# Tuning a minibinder against a bacterial response regulator

The target is a bacterial response regulator transcription factor, or possibly one domain of it: RAAEARQRISCLSLREREVLDRLAEGCSNKAIARDLEISPRTVEIHRMKMMGKLGARHAAEAVRLRIEATGLGDVA

The starting design is a 73-residue minibinder: MTPAEQVAERIIAEHRRRGSPPTKAGRESFVIEMANAILSELPDEIADDRTIEAVLSRIHDVVEREWAEANGQ

Predicted structure:
Amino acid sequence: RAAEARQRISCLSLREREVLDRLAEGCSNKAIARDLEISPRTVEIHRMKMMGKLGARHAAEAVRLRIEATGLGDVA
Amino acid sequence: MTPAEQVAERIIAEHRRRGSPPTKAGRESFVIEMANAILSELPDEIADDRTIEAVLSRIHDVVEREWAEANGQ
Repeated sequence: RAAEARQRISCLSLREREVLDRLAEGCSNKAIARDLEISPRTVEIHRMKMMGKLGARHAAEAVRLRIEATGLGDVA
Repeated sequence: MTPAEQVAERIIAEHRRRGSPPTKAGRESFVIEMANAILSELPDEIADDRTIEAVLSRIHDVVEREWAEANGQ
């Protein structure tokens, strides 16, 4: 299960990973847009692509998958 | 014309046949949904920030133009 989460995370682009990391920190789309120096609309596109790749319906599910992929550490 | 612009024009033409939403907020939602569909088909190497913004801007221009025609000049 952690291997599936890791596989899905590995398919994200650099921007999609950056958006996911900031969602995990609790950042708003506006804050993410300022941080990455792109428009909030562009952030929303990266976010939707990211969630589609992860199969997540909500940001909280995407954040949970990220934690499972990096925090469990029990996969060989 | 770039491959992204070709796909954008195809999706815009299909939405033109179905009609634009009557409200400004509805049109903005359609722009985002159309852009997401197009960008989902692009390789990640092409779907960078500038390409995404250019596609969004082009779709927005076409939708606004079609909306102005539908509502009268």

The site is mostly helical, with hydrophobic I45 and M48 among the positively charged R15, R41, K49 and K53. From helix 2, the binder's I32, N36 and L39 rest against target E44, M48 and I45, respectively. In the following loop, binder D44 forms a salt bridge with target K53. On helix 3, binder D49 pairs with target R15, binder E53 hydrogen-bonds to target S39 and T42, and binder I52 and L56 meet target I45.

All structures and binding outcomes here are computed predictions, not measurements. Each round mutates the best binder so far, called the working design.

Round 1. With L to M at position 56, the binder is predicted to engage the target less strongly than the starting design. Methionine still touches target R41 and I45, but binder L39 loses a backbone hydrogen bond to target K49, and binder D44 leaves target S13. Branched leucine may seat the helix better, and it stays.

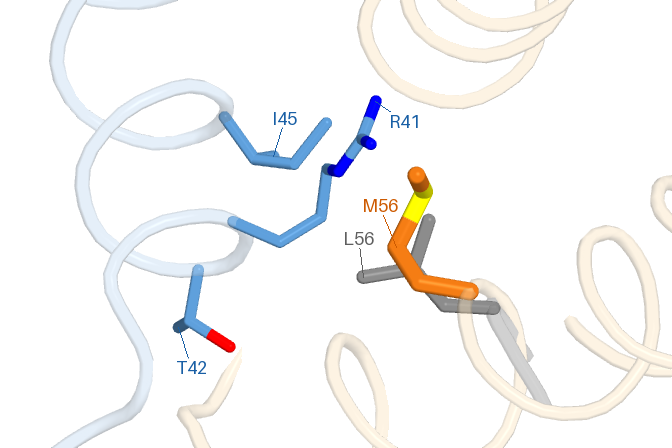
L to M at position 56 beside target R41, T42 and I45, with the old side chain gray, the new one orange and target residues blue. In every panel, a dashed line is a polar contact in that particular model; some don't hold up in repeat predictions, and the text doesn't count them.

Round 2. The mutations are S to R at position 29, N to A at 36, T to F at 51 and H to F at 60. The predicted outcome is an improvement. Binder F60 lies against target R41, where histidine had no lasting contact, and binder E28 gains a salt bridge to that arginine. Target M48 keeps its contact with position 36 and picks up binder I32 and E33, perhaps because alanine leaves more room. Binder R29 and F51 make no lasting contact. No single mutation can be credited, and all four enter the working design.

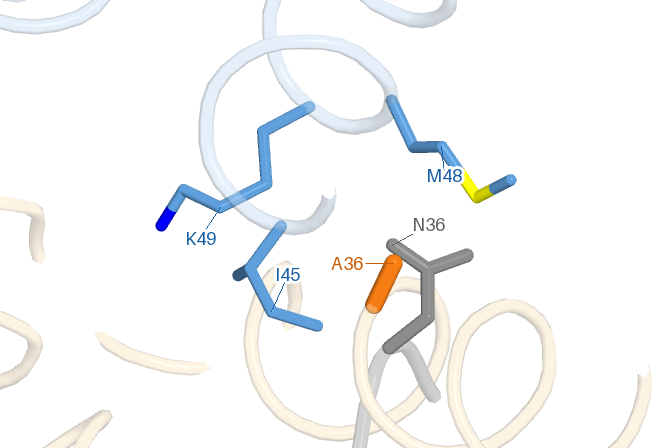
N to A at position 36, with target I45, M48 and K49.

Round 3. The mutant carries E to K at position 28 and L to K at 39; predicted binding is greatly diminished. The binder has no reliable placement, so any explanation rests on the old contacts. One lysine replaces the acidic partner of target R41, and the other puts charge where leucine met hydrophobic target I45.

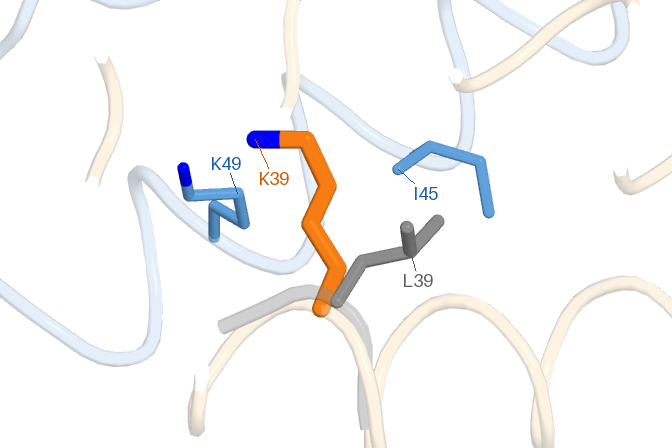
L to K at position 39, with target I45 and K49.

Round 4. Changing E to R at position 28 and A to K at 36 leaves the modelled hold on the target much looser. Binder K36 gains a salt bridge to target E44 and lies along target I45 and M48. However, binder R28 now faces target R41 with the same charge, and binder E33 leaves target M48. Repulsion or crowding may outweigh the new bridge.

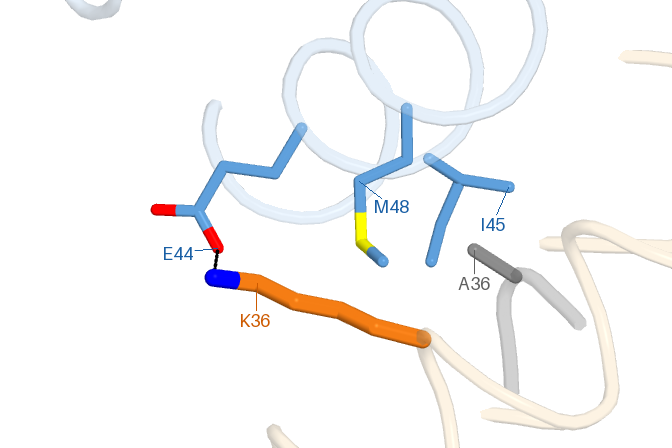
A to K at position 36, with target E44, I45 and M48.

Round 5. Together, A to V at position 36, A to K at 47, D to S at 49 and I to V at 52 seem highly unfavorable to predicted binding. No dependable complex emerges. Binder D49 had paired with target R15, touched target I38 and hydrogen-bonded to target H46, so its removal is a plausible cause. So is adding a lysine near target K49.

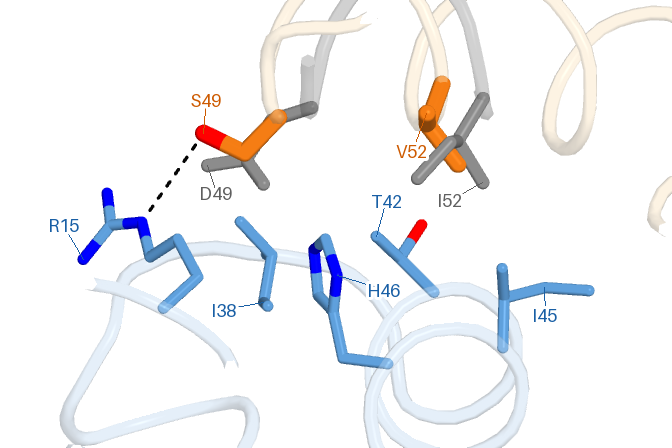
D to S at position 49 and I to V at 52, with target R15, I38, T42, I45 and H46.

Round 6. The variant with E to Q at positions 28 and 33, D to Q at 49 and F to W at 60 is predicted to engage far less strongly than the working design. Its position on the target is uncertain. Glutamine can hydrogen-bond, but it lacks the charge that binder E28 and D49 offered target R41 and R15, which may explain the loss.

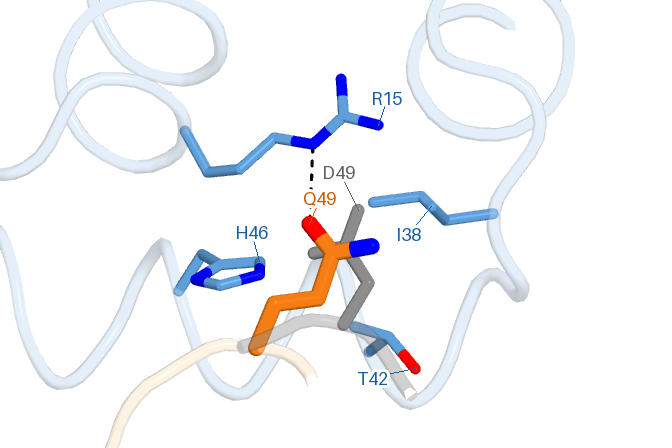
D to Q at position 49, with target R15, I38, T42 and H46.

Round 7. For E to R at position 28, I to K at 32, D to E at 44 and D to H at 49, the computed outcome is a large loss. Again the binder cannot be placed with confidence. The same two target arginines lose their acidic partners, and a charge replaces the isoleucine that lay against target R41 and M48. A more positive binder face probably suits this basic site poorly.

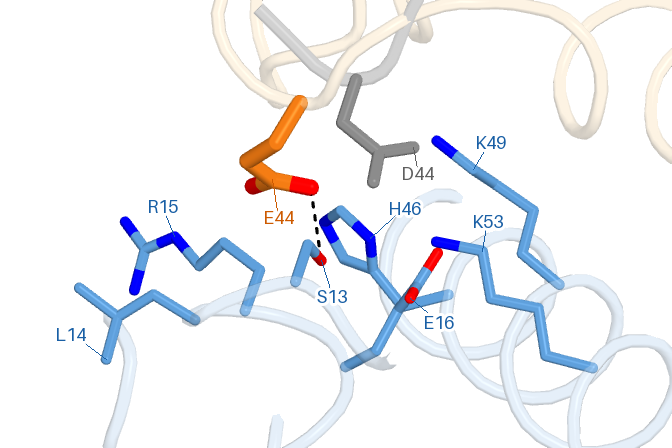
D to E at position 44, with target S13, R15, E16, K49 and K53 among the residues drawn.

Round 8. The mutant has A to I at position 36 and D to E at 44; expected binding is sharply diminished. The longer acid keeps the same partners, and binder I36 reaches target I45 and K49 as well as M48. Yet binder I32 and E33 both come off target M48, and I32 trades target R41 for I45. Bulk at 36 may displace its neighbors, though the glutamate could share the blame.

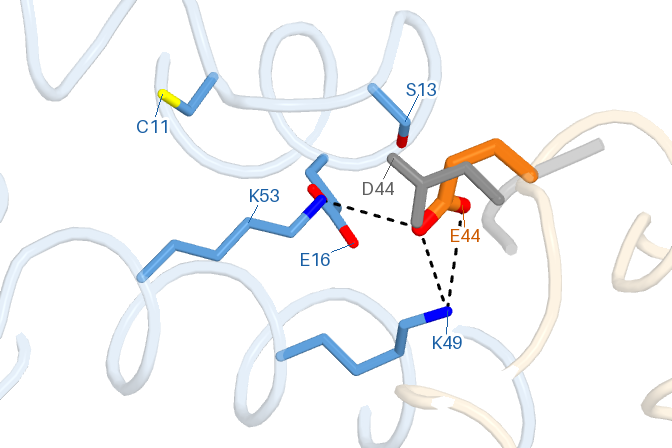
D to E at position 44, with target C11, S13, E16, K49 and K53.

Round 9. Changing E to N at position 28 leaves the predicted hold about as it was. The salt bridge to target R41 fades to a glancing contact, while binder E53 gains hydrogen bonds to target S39 and T42. Either the bridge is worth little or these bonds compensate. The working design keeps E28.

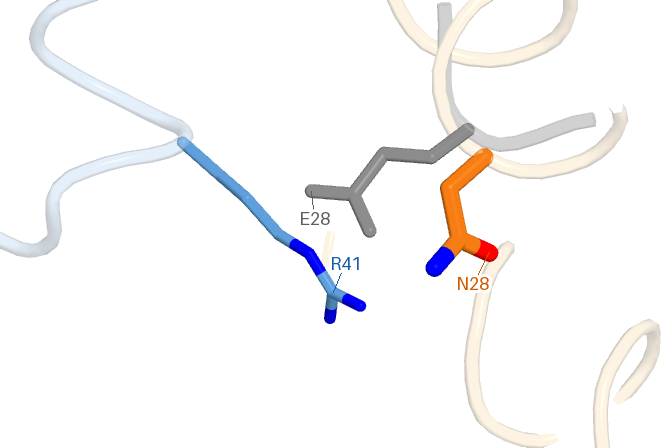
E to N at position 28, with target R41.

Round 10. Placing E to D at positions 28 and 53 in the working design seems inconsequential for predicted binding. Binder D28 still reaches target R41 for a salt bridge. Binder E53 only grazes target S39 and T42 in this design, so shortening it probably sacrifices little. Neither mutation is kept.

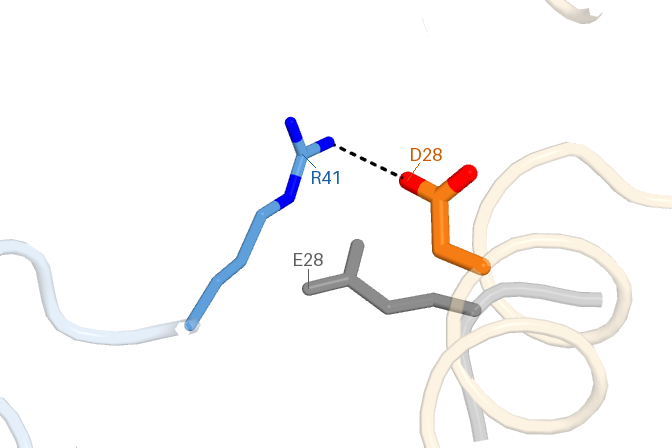
E to D at position 28, with target R41.

Round 11. With E to A at position 28, E to D at 33, L to Q at 56 and F to Y at 60, the binder is expected to engage less strongly. Binder Q56 hydrogen-bonds to target S39 and T42, and binder Y60 to target R41. Meanwhile target I45 loses binder positions 39 and 56, packing around target M48 thins, and the bridge from 28 disappears. The new polar bonds apparently cannot cover those losses.

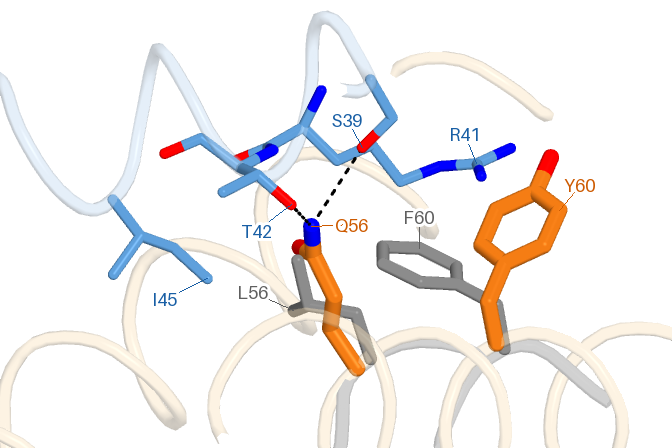
L to Q at position 56 and F to Y at 60, with target S39, R41, T42 and I45.

Round 12. The computed outcome of H to Y at position 15 with E to N at 28 is an improvement. Binder I32 shifts from target M48 to I45, and binder E53 gains a hydrogen bond to the backbone of target S39. Since N28 alone was neutral, the tyrosine probably matters. It sits on helix 1 without a lasting target contact, so its effect would be indirect. Both mutations are carried forward.

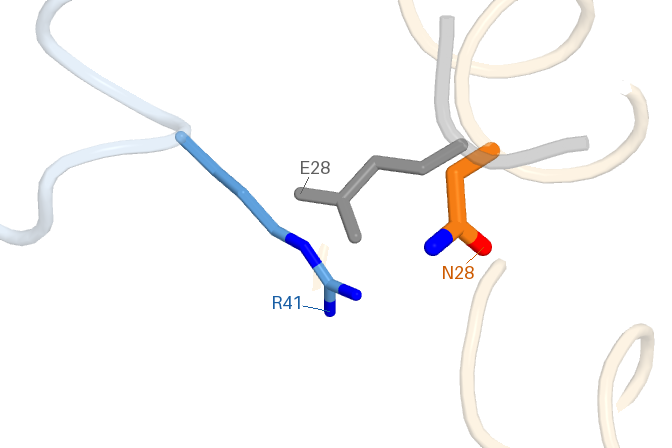
E to N at position 28, beside target R41.

Round 13. The mutant combines S to T at position 40, A to E at 47, E to A at 53 and F to L at 60; predicted binding is greatly diminished. Binder T40 and L60 keep their predecessors' contacts, but A53 gives up target S39 and T42. Binder E47 bridges to target K49 while binder D44 loses that same partner, and the new acid lies near target E16. It may simply relocate a salt bridge while adding repulsion.

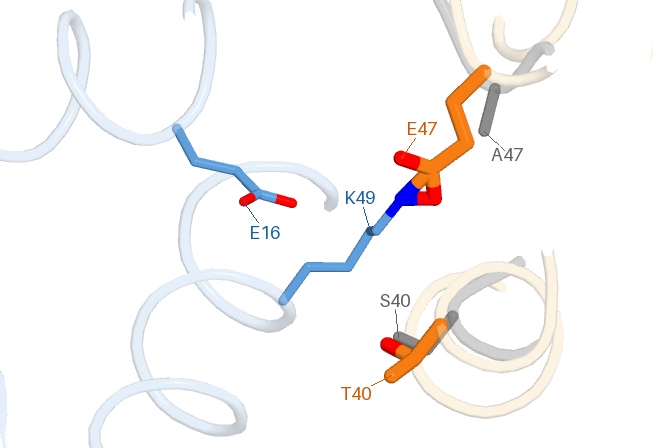
A to E at position 47 and S to T at 40, with target E16 and K49.

Round 14. Changing E to S at position 33, L to I at 39, D to S at 49 and F to I at 60 leaves the modelled hold much looser. Binder S49 hydrogen-bonds to target R15 and H46, but lacks aspartate's salt bridge and its packing against target R15 and I38. Binder S33 only brushes target M48. These losses look the likeliest causes, as both isoleucines retain the earlier contacts.

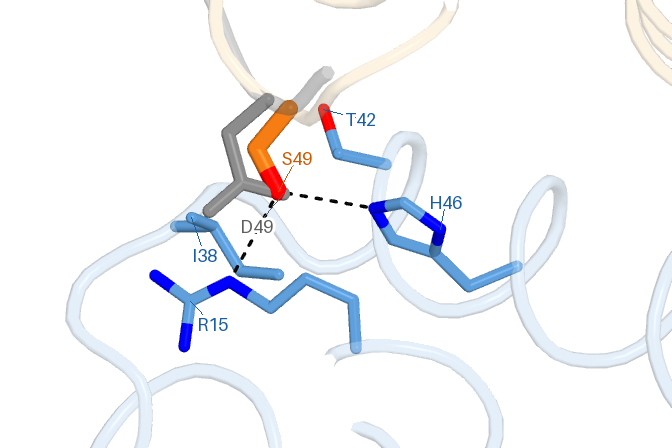
D to S at position 49, with target R15, I38, T42 and H46.

Round 15. Pairing D to E at position 44 with E to D at 53 seems unfavorable to predicted binding. Binder E44 keeps the bridge to target K53 but loses the one to target K49, and binder D53 drops the hydrogen bond to the target's S39 backbone. The charges are unchanged, which suggests that side-chain length matters.

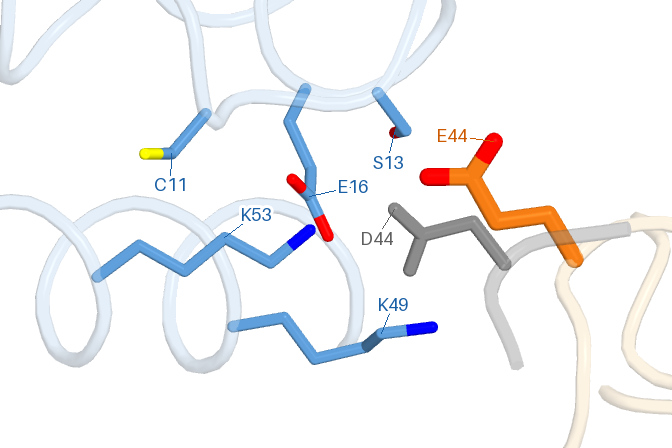
D to E at position 44, near target C11, S13, E16, K49 and K53.

Round 16. The variant with I to V at position 52 and E to D at 53 is predicted to engage less strongly. Valine still meets target T42 and I45, though with a smaller side chain, while aspartate again only skims target S39 and T42. Shortening 53 may cost more than in round 10 because there is now a hydrogen bond to lose.

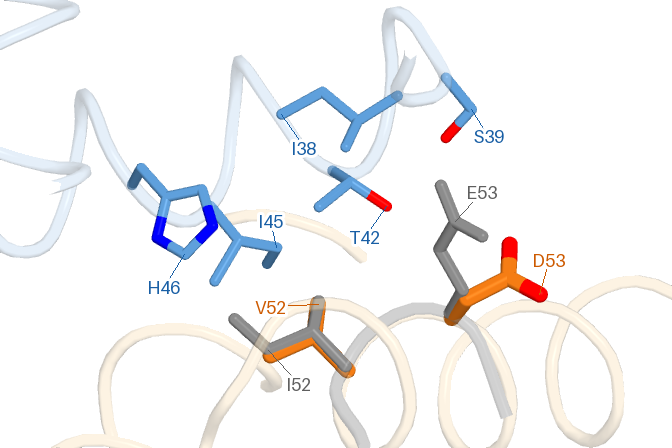
I to V at position 52 and E to D at 53, with target I38, S39, T42, I45 and H46.

Round 17. For F to W at position 60, the computed outcome is essentially no change. Either ring rests against target R41, a common arrangement for aromatics and arginine, and the larger one finds no new partner. Phenylalanine stays.

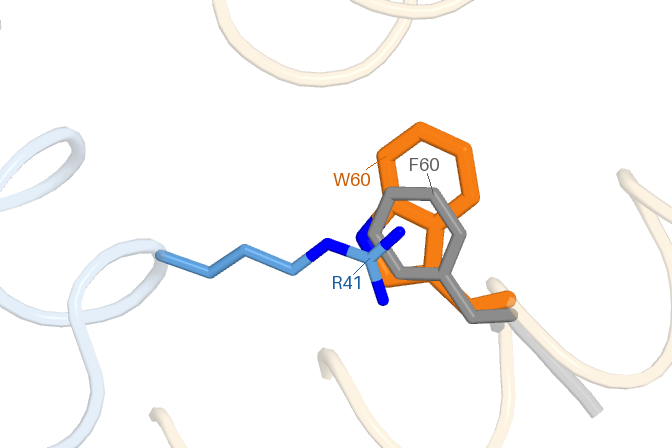
F to W at position 60, with target R41.

Round 18. The mutant has I to A at position 59; predicted binding is enhanced. Neither side chain at this helix 3 position makes lasting contact with the target, but binder N28 gains a hydrogen bond to target R41. The helices may settle differently, although the contacts do not show how. The mutation is kept.

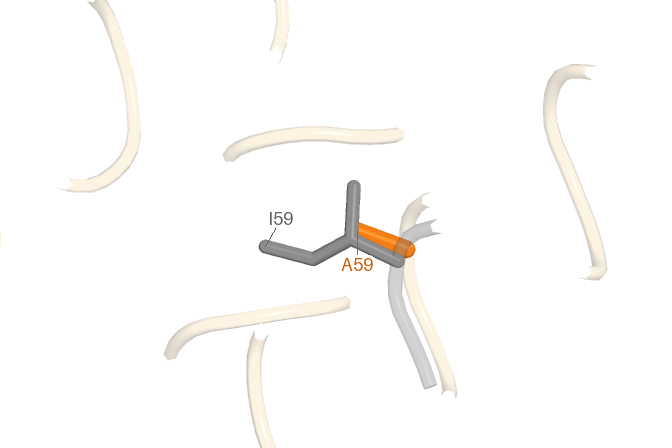
I to A at position 59, with no target residue close enough to draw.

The best design is that of round 18, with a confidently modelled interface and far better predicted binding than the start. It carries Y15, N28, R29, A36, F51, A59 and F60: MTPAEQVAERIIAEYRRRGSPPTKAGRNRFVIEMAAAILSELPDEIADDRFIEAVLSRAFDVVEREWAEANGQ

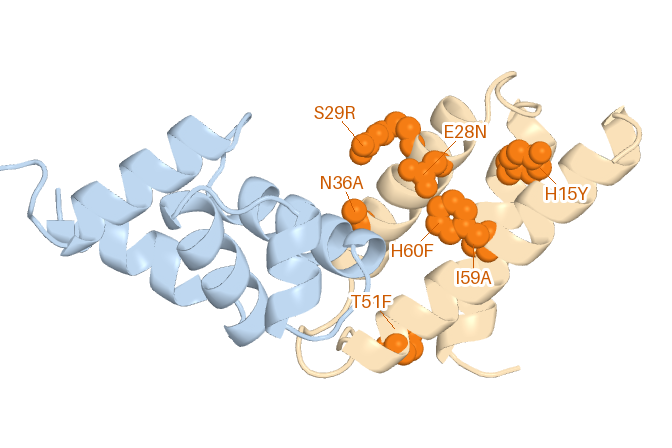
The final complex, with the target pale blue, the binder pale orange and side chains that differ from the start as orange spheres.

For this target, the predictions favor a hydrophobic center edged with well-placed acids. Binder I32, I52 and L56 cover target I45, while a small A36 sits with binder E33 against target M48. An aromatic ring at 60 lies on target R41, with asparagine or an acid at 28 nearby. Among the acids, the preferred arrangement is aspartate at 49 for target R15 and H46, aspartate at 44 for target K49 and K53, and glutamate at 53 for target S39 and T42. Positions without direct contact, such as 59, can help too.

The predictions disfavor positive charge facing the site, especially at 28, along with bulk at 36, removing the acid at 49, and trading hydrophobic packing for hydrogen bonds. Most of these lessons come from combined mutations, so they are firmer as a pattern than at any single position.